# Shaping a minibinder for a mycobacterial hydrolase

Our target was 2-hydroxy-6-oxo-6-phenylhexa-2,4-dienoate hydrolase from Mycobacterium.

Target sequence: MGNSLGGGTAVRFALDYPARAGRLVLMGPGGLSINLFAPDPTEGVKRLSKFSVAPTRENLEAFLRVMVYDKNLITPELVDQRFALASTPESLTATRAMGKSFAGADFEAGMMWREVYRLRQPVLLIWGREDRVNPLDGALVALKTIPRAQLHVFGQCGHWVQVEKFDEFNKLTIEFLGGGR

Starting binder: SDYIKNLILFGDFYTAMMEYMDENEPGEYTLTANEDGSILTLKREDGDQKIVADFNTNTVEIR

Predicted structure:
């Protein structure tokens, strides 16, 4: 099972070792689709980029508020916790490396959307209807290109599906990985 | 060309999907494609209505 934070790694493993990879669950993954109608960069990408350049608490909070539909989920305590983790040298290095991959002229170099047609495994794509980081229109591209994909969309939900729809997400994932979907 | 027709139909499906979601919130939705990707279907989890794009017939329909 792969999650969206490591979605590219999970997809690469499934492409390289198809007999060893099982069902995949991917949550609003970057790099597995392209935006058809939504702007590029999105507001979520803009806010993350601002944080990577100027890693302040305020810039992180602005990003977190774009990540979710219900902004009440973004409490001062959550911001403090995520800022402590995100502001370490190791985390900033990783964030900046990821940002360079997206900000480069060739987003294909860090993205697998051209290869996902080769996936053999059942794939569950999970997306928030209001995702402002990786908008829903790109999810349709992934749905059409991945041979054994289904796409589940939560209404009134942003990018952070596992937080915003915790119970529903867990039920869906267990059913899918158990072969019930 | 077929490329342009497919892009237009894809946009029509996207528009229909977004309008349907707006009218039926709050909700959960499942989207699927058939084996060759020629038919896309959107269905609300607790509903019987479907929105279907058929790339073979160049149609978007509510069923």
């Amino acid at each position: 099972m792969g999650n969206s934070l490591g979605g590219g790694t999970a997809v690469r493993f499934a492409l390289d070792y198809p007999a060893r990879a099982g069902r995949l669950v991917l949550m609003g993954p970057g790099g597995l689709s392209i935006n058809l109608f939504a702007p590029d960069p999105t507001e979520g990408v803009k806010r993350l980029s601002k944080f990577s350049v100027a890693p302040t608490r305020e810039n992180l909070e602005a990003f977190l508020r774009v990540m979710v539909y219900d902004k009440n989920l973004i409490t001062p305590e959550l911001v403090d916790q995520r800022f402590a983790l995100a502001s370490t040298p190791e985390s900033l290095t990783a964030t900046r490396a990821m940002g360079k991959s997206f900000a480069g002229a060739d987003f294909e170099a860090g993205m697998m959307w051209r290869e996902v047609y080769r996936l053999r495994q059942p794939v569950l794509l999970i997306w928030g209807r209001e995702d402002r980081v990786n908008p829903l229109d790109g999810a349709l591209v992934a749905l059409k290109t991945i041979p054994r994909a289904q796409l589940h969309v939560f209404g009134q939900c942003g990018h952070w599906v596992q937080v915003e729809k915790f119970d529903e997400f867990n039920k869906l994932t267990i059913e899918f990985l158990g072969g019930g979907r | 060309s077929d490329y342009i027709k497919n892009l237009i139909l894809f946009g029509d499906f996207y528009t229909a999907m977004m309008e349907y979601m707006d009218e039926n919130e709050p909700g959960e939705y499942t989207l699927t494609a058939n084996e060759d990707g020629s038919i896309l279907t959107l269905k609300r989890e607790d509903g019987d209505q479907k929105i279907v794009a058929d790339f073979n017939t160049n149609t978007v329909e509510i069923r």

Every structure and outcome here reflects how a prediction model saw the interface, and none was measured in a lab.

## 1. Y14F, M17F and M21L

We began on the binder's first helix. Tyr14 rested against the target's Phe37, Asp137 and Leu140, Met17 against Leu136 and Leu140, and Met21 against Arg129, Leu136 and Val153.

Predicted binding was far weaker than for the starting design, which remained the parent, our running best. The variant had no reliable placement on the target. Perhaps this patch needed flexible methionines or the tyrosine hydroxyl, but the swaps could not be separated.

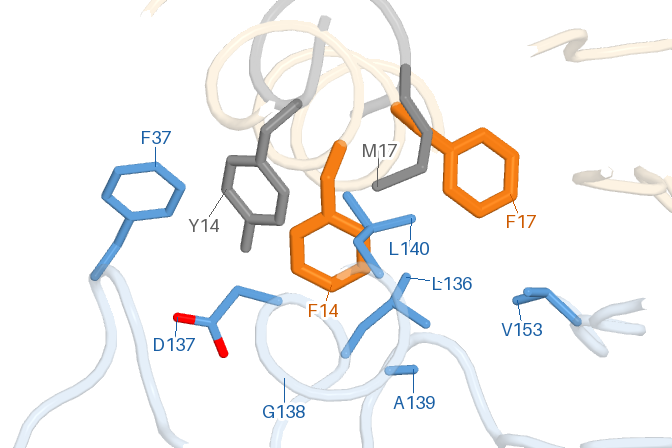
Y14F and M17F overlaid on the parent's pose near Phe37, Leu136, Asp137 and Leu140, with old side chains gray, new ones orange and target residues blue. Only one of the repeated predictions is pictured each time, with dashes for its possible hydrogen bonds; a bond that most other predictions lack is treated as absent in the text.

## 2. Y14I, Y29H and F55I

This step replaced Tyr14 again, along with Tyr29, which packed on the target's Val153 and hydrogen-bonded to it backbone to backbone, and Phe55, which leaned on the target's Lys144.

These swaps were expected to reduce affinity sharply, so the parent stood. No dependable pose emerged. All three side chains had shrunk, possibly leaving too little nonpolar surface.

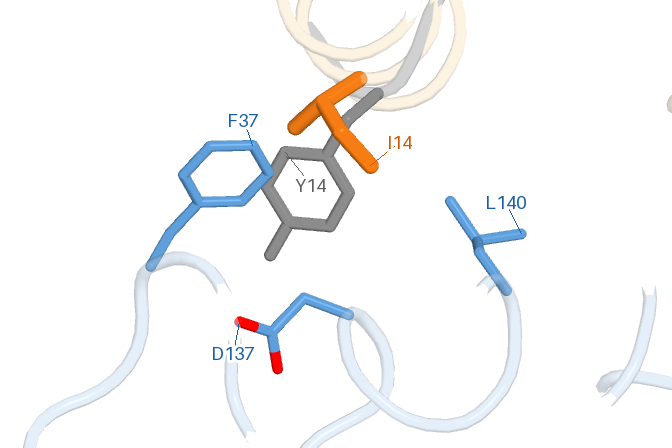
Y14I overlaid on the parent's pose beside the target's Phe37, Asp137 and Leu140.

## 3. F10W, M21S and F55L

The binder's Phe10 lay against the target's Leu36 and Leu140. Met21 reached Arg129, Leu136 and Val153, while Phe55 met Lys144.

Again, predicted binding was much weaker, and the swaps were dropped. With the pose uncertain, we could only suspect that tryptophan crowded its site or that the smaller residues left gaps.

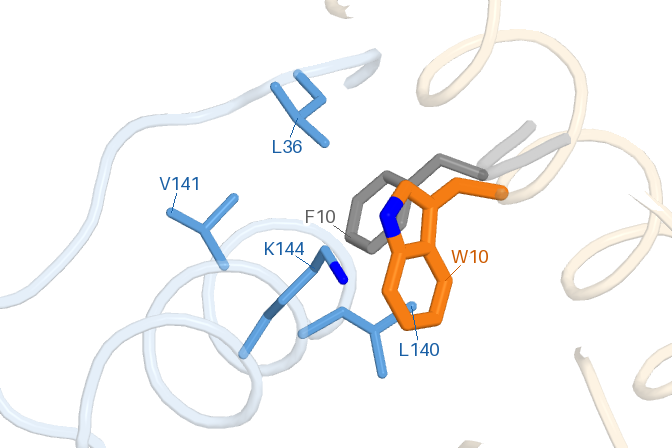
F10W overlaid on the parent's pose among the target's Leu36, Leu140, Val141 and Lys144.

## 4. E25F, G27N and L31M

Next came the binder's loop and first strand. Glu25 touched the target's Gly155 and Gln156. Gly27 and Leu31 made backbone hydrogen bonds to Gly155 and Leu151 respectively, and Leu31 also packed on Leu151 and Val153.

The trio was expected to reduce affinity greatly and was discarded. The model found no convincing complex. Glycine permits unusual backbone angles, so replacing it may have disturbed the approach to the target's strand.

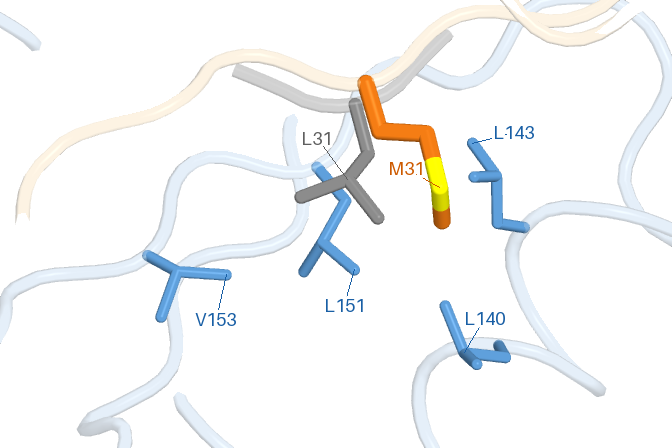
L31M overlaid on the parent's pose near the target's Leu140, Leu143, Leu151 and Val153.

## 5. E25M, P26F and F55L

Here the binder's Pro26, which only grazed the target's Gln156, changed along with Glu25, next to Gly155 and Gln156, and Phe55, next to Lys144.

We kept the parent, because predicted binding was far weaker. The new contacts were uncertain, though losing both a charge and a rigid proline could have unsettled the loop.

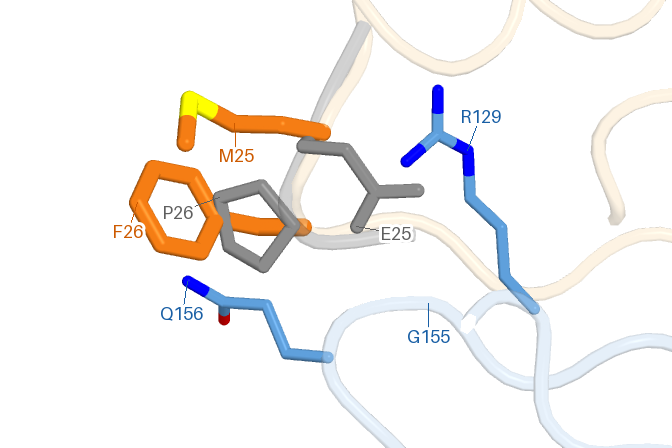
E25M and P26F near the target's Arg129, Gly155 and Gln156.

## 6. M18L, E25Y and E45D

The binder's Met18 packed on the target's Arg129 and hydrogen-bonded to it through the backbone. Glu25 bordered Gly155 and Gln156, and Glu45 touched His152 while forming a salt bridge with Arg181.

A large reduction in affinity was expected, leaving the parent in place. No trustworthy pose formed. This variant, like the previous two, had lost the acid at position 25, though never in isolation.

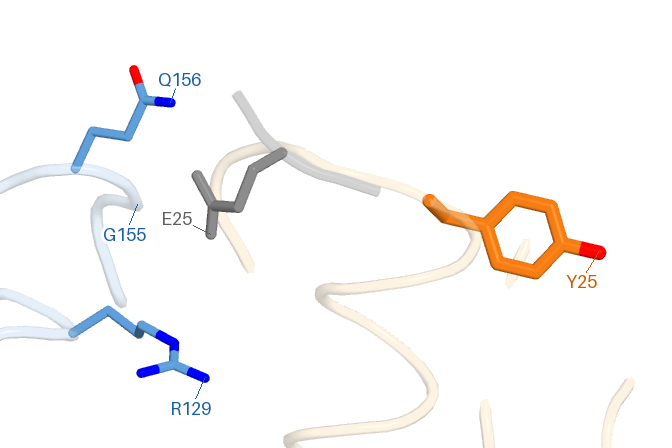
E25Y overlaid on the parent's pose beside the target's Arg129, Gly155 and Gln156.

## 7. F13L, M21L and E45W

The binder's Phe13 sat on the target's Leu140, Met21 on Arg129, Leu136 and Val153, and Glu45 by His152 and Arg181.

Predicted binding came out much weaker, and nothing was carried forward. The placement was unreliable, but thinner packing along the helix was one plausible cause.

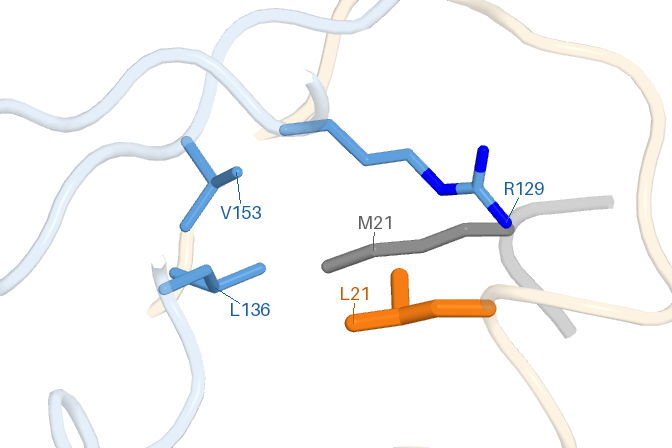
M21L among the target's Arg129, Leu136 and Val153.

## 8. F13S, P26V and F55S

Two binder rings became serines: Phe13, on the target's Leu140, and Phe55, on Lys144. Pro26, at the edge of Gln156, became valine.

The parent stayed, since this combination was expected to reduce affinity. Its pose was doubtful too. Small, polar serines would presumably cover little of the surface those rings had covered.

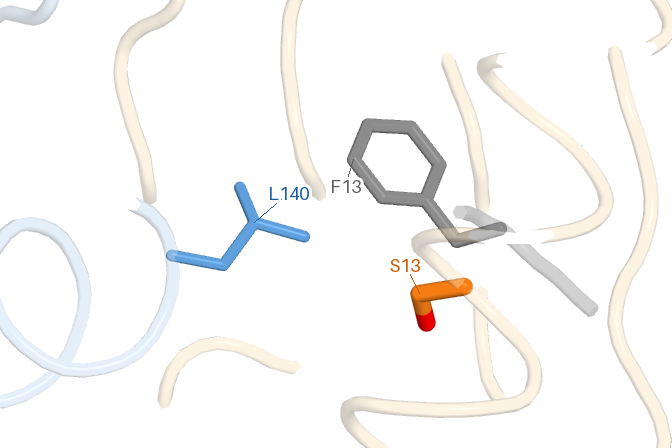
F13S beside the target's Leu140.

## 9. G11R

This step made a single swap at the binder's Gly11, which scarcely reached the target's Phe37.

Predicted binding was stronger, and the variant became the parent. Arg11 now packed on Phe37. Arginine's long side chain suits an aromatic face, and it may also have steadied the helix better than glycine.

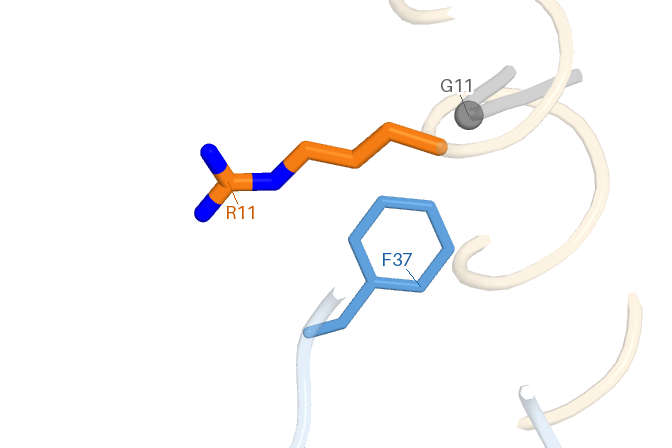
G11R beside the target's Phe37.

## 10. M18Q

In the new parent, the binder's Met18 lay along the target's Arg129. Glutamine offered similar length with a polar tip.

On its own, this swap was expected to reduce affinity steeply, so Met18 stayed. The model could not place the variant with confidence, and the contacts did not explain so large an effect.

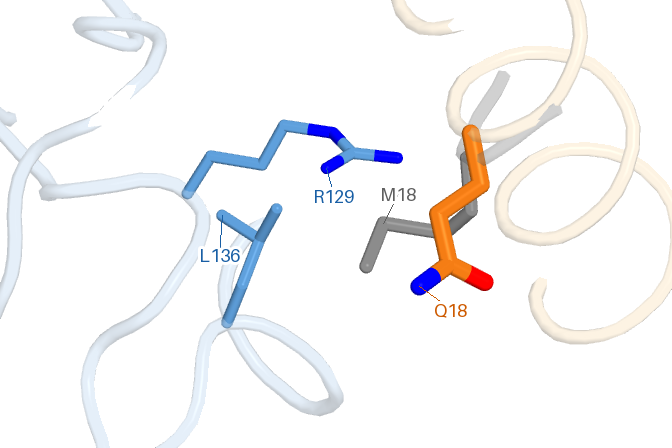
M18Q near the target's Arg129 and Leu136.

## 11. M17E, L40I and F55H

The binder's Met17 covered the target's Leu136 and Leu140, Leu40 brushed Leu143 and Lys144, and Phe55 packed on Lys144.

With predicted binding far weaker, we set these swaps aside. There was no settled pose to inspect, but placing a charge against leucines was a likely cost.

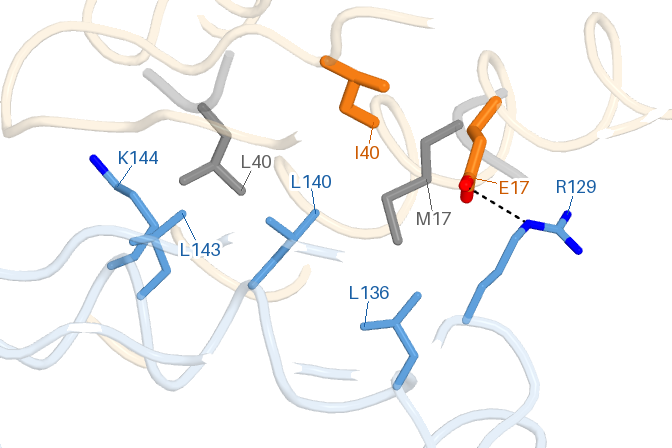
M17E and L40I near the target's Arg129, Leu136, Leu140, Leu143 and Lys144.

## 12. T30I, K43R and E45V

The binder's Thr30 lightly touched the target's Leu151, His152 and Arg181. Lys43 had no lasting contact, and in this parent Glu45 packed on His152.

Together, the swaps were expected to enhance affinity, and all three entered the parent. Ile30 skimmed Gln150, Leu151 and His152, Val45 grazed His152, and Arg43 stayed clear. Elsewhere, the binder's Leu31 and Leu40 gained packing on Leu143, while Glu28 stopped packing on His152. Isoleucine and valine favor extended backbones, so the benefit may have come indirectly, through a better seated sheet.

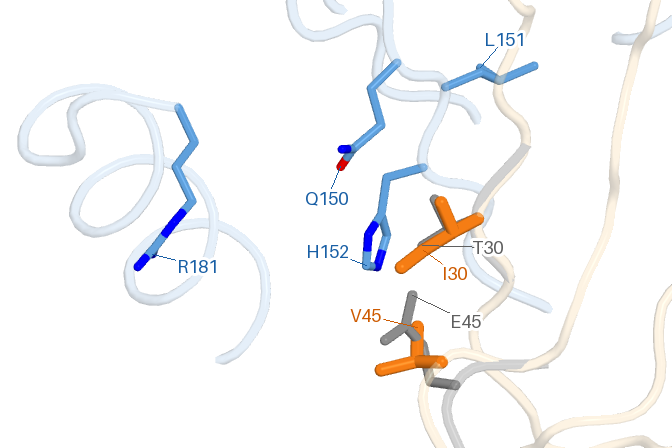
T30I and E45V near the target's Gln150, Leu151, His152 and Arg181.

## 13. D2S, M18Q and D46G

Neither Asp2 nor Asp46 of the binder touched the target steadily, while Met18 still packed on the target's Arg129.

Predicted binding was stronger, giving us a new parent. Ser2 and Gly46 made no steady contact, but Gln18 hydrogen-bonded to Arg129 through both backbone and side chain. The binder's Glu25 gained a salt bridge to that arginine, and Tyr14 took up packing on Leu136 as Met21 lost it. An unfavorable approach of the binder's Asp22 to the target's Glu130 also disappeared.

Remember that M18Q alone had fared badly in step 10. Its effect apparently depended on the accompanying swaps or on those from step 12.

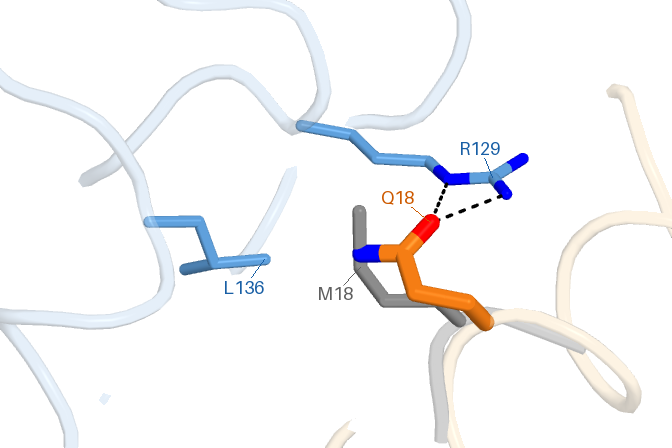
M18Q beside the target's Arg129 and Leu136.

## 14. F55Y

This swap added just a hydroxyl to the binder's Phe55, which rested on the target's Lys144.

It was expected to reduce affinity, and we retained phenylalanine. Tyr55 still packed on Lys144, but the binder's Tyr14 lost Leu136 and Leu40 lost Leu143. The hydroxyl may have nudged the binder out of its close fit.

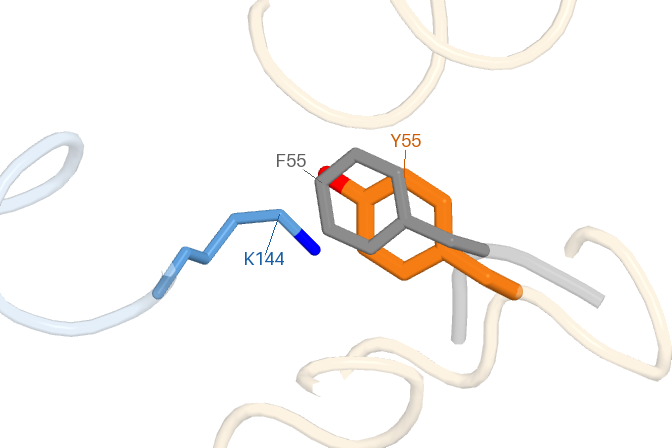
F55Y beside the target's Lys144.

## 15. R11G, Q18M and Y20F

Two swaps undid earlier ones, removing the binder's Arg11 from the target's Phe37 and Gln18 from Arg129. Tyr20 had no regular target contact.

Predicted binding was weaker, so the parent held. Gly11 hardly reached Phe37, Phe20 stayed clear, and Met18 packed on Arg129 with only the backbone hydrogen bond. The binder's Glu25 lost its links to Arg129 and Gln156, and Met21 replaced Tyr14 on Leu136. Losing both the ring contact and these polar links probably contributed.

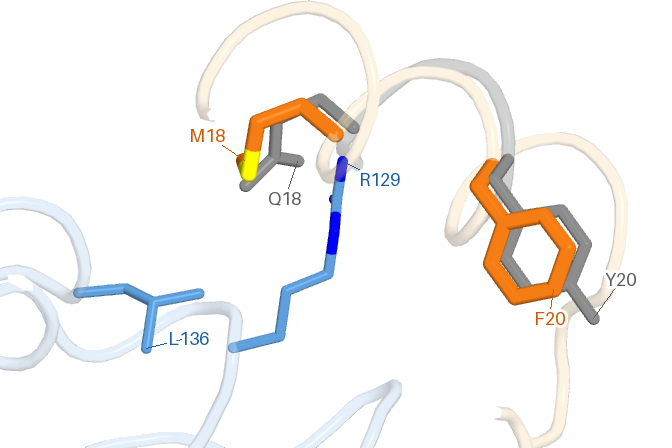
Q18M and Y20F near the target's Arg129 and Leu136.

## What this target wanted

The best design came from step 13 and carried D2S, G11R, M18Q, T30I, K43R, E45V and D46G. Its predicted binding was far stronger than at the start, with a confidently modelled interface.

Final binder: SSYIKNLILFRDFYTAMQEYMDENEPGEYILTANEDGSILTLRRVGGDQKIVADFNTNTVEIR

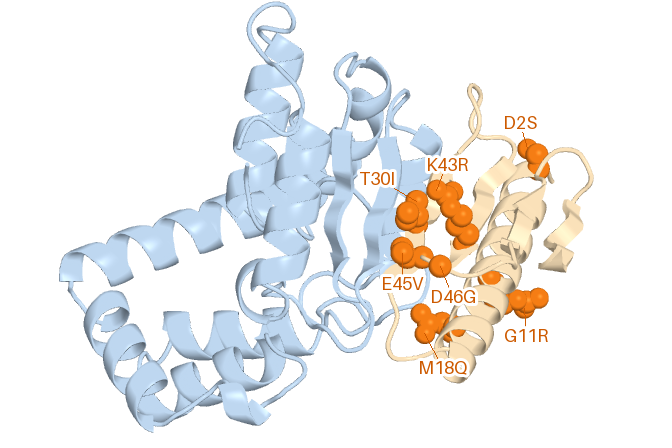
The final complex, with the target pale blue, the binder pale orange and side chains that differ from the start as orange spheres.

So what did the predictions favor? First, large hydrophobic side chains at binder positions 10, 13, 14 and 17, gathered around the target's Leu140, with Arg11 reaching Phe37. Second, polar partners for the target's Arg129, supplied by Gln18, Asp22 and Glu25 beside the flexible Met21, although glutamine was favored only in the later background. Third, backbone pairing from the binder's Gly27, Tyr29 and Leu31 to the target's Gly155, Val153 and Leu151, with Leu31, Leu40 and Phe55 providing nonpolar cover for Leu143 and Lys144.

The predictions argued against a hydroxyl on the ring at position 55. Less directly, since those swaps came in groups, they also disfavored shrinking the interface aromatics, putting charge against the leucine patch and removing the acid at position 25.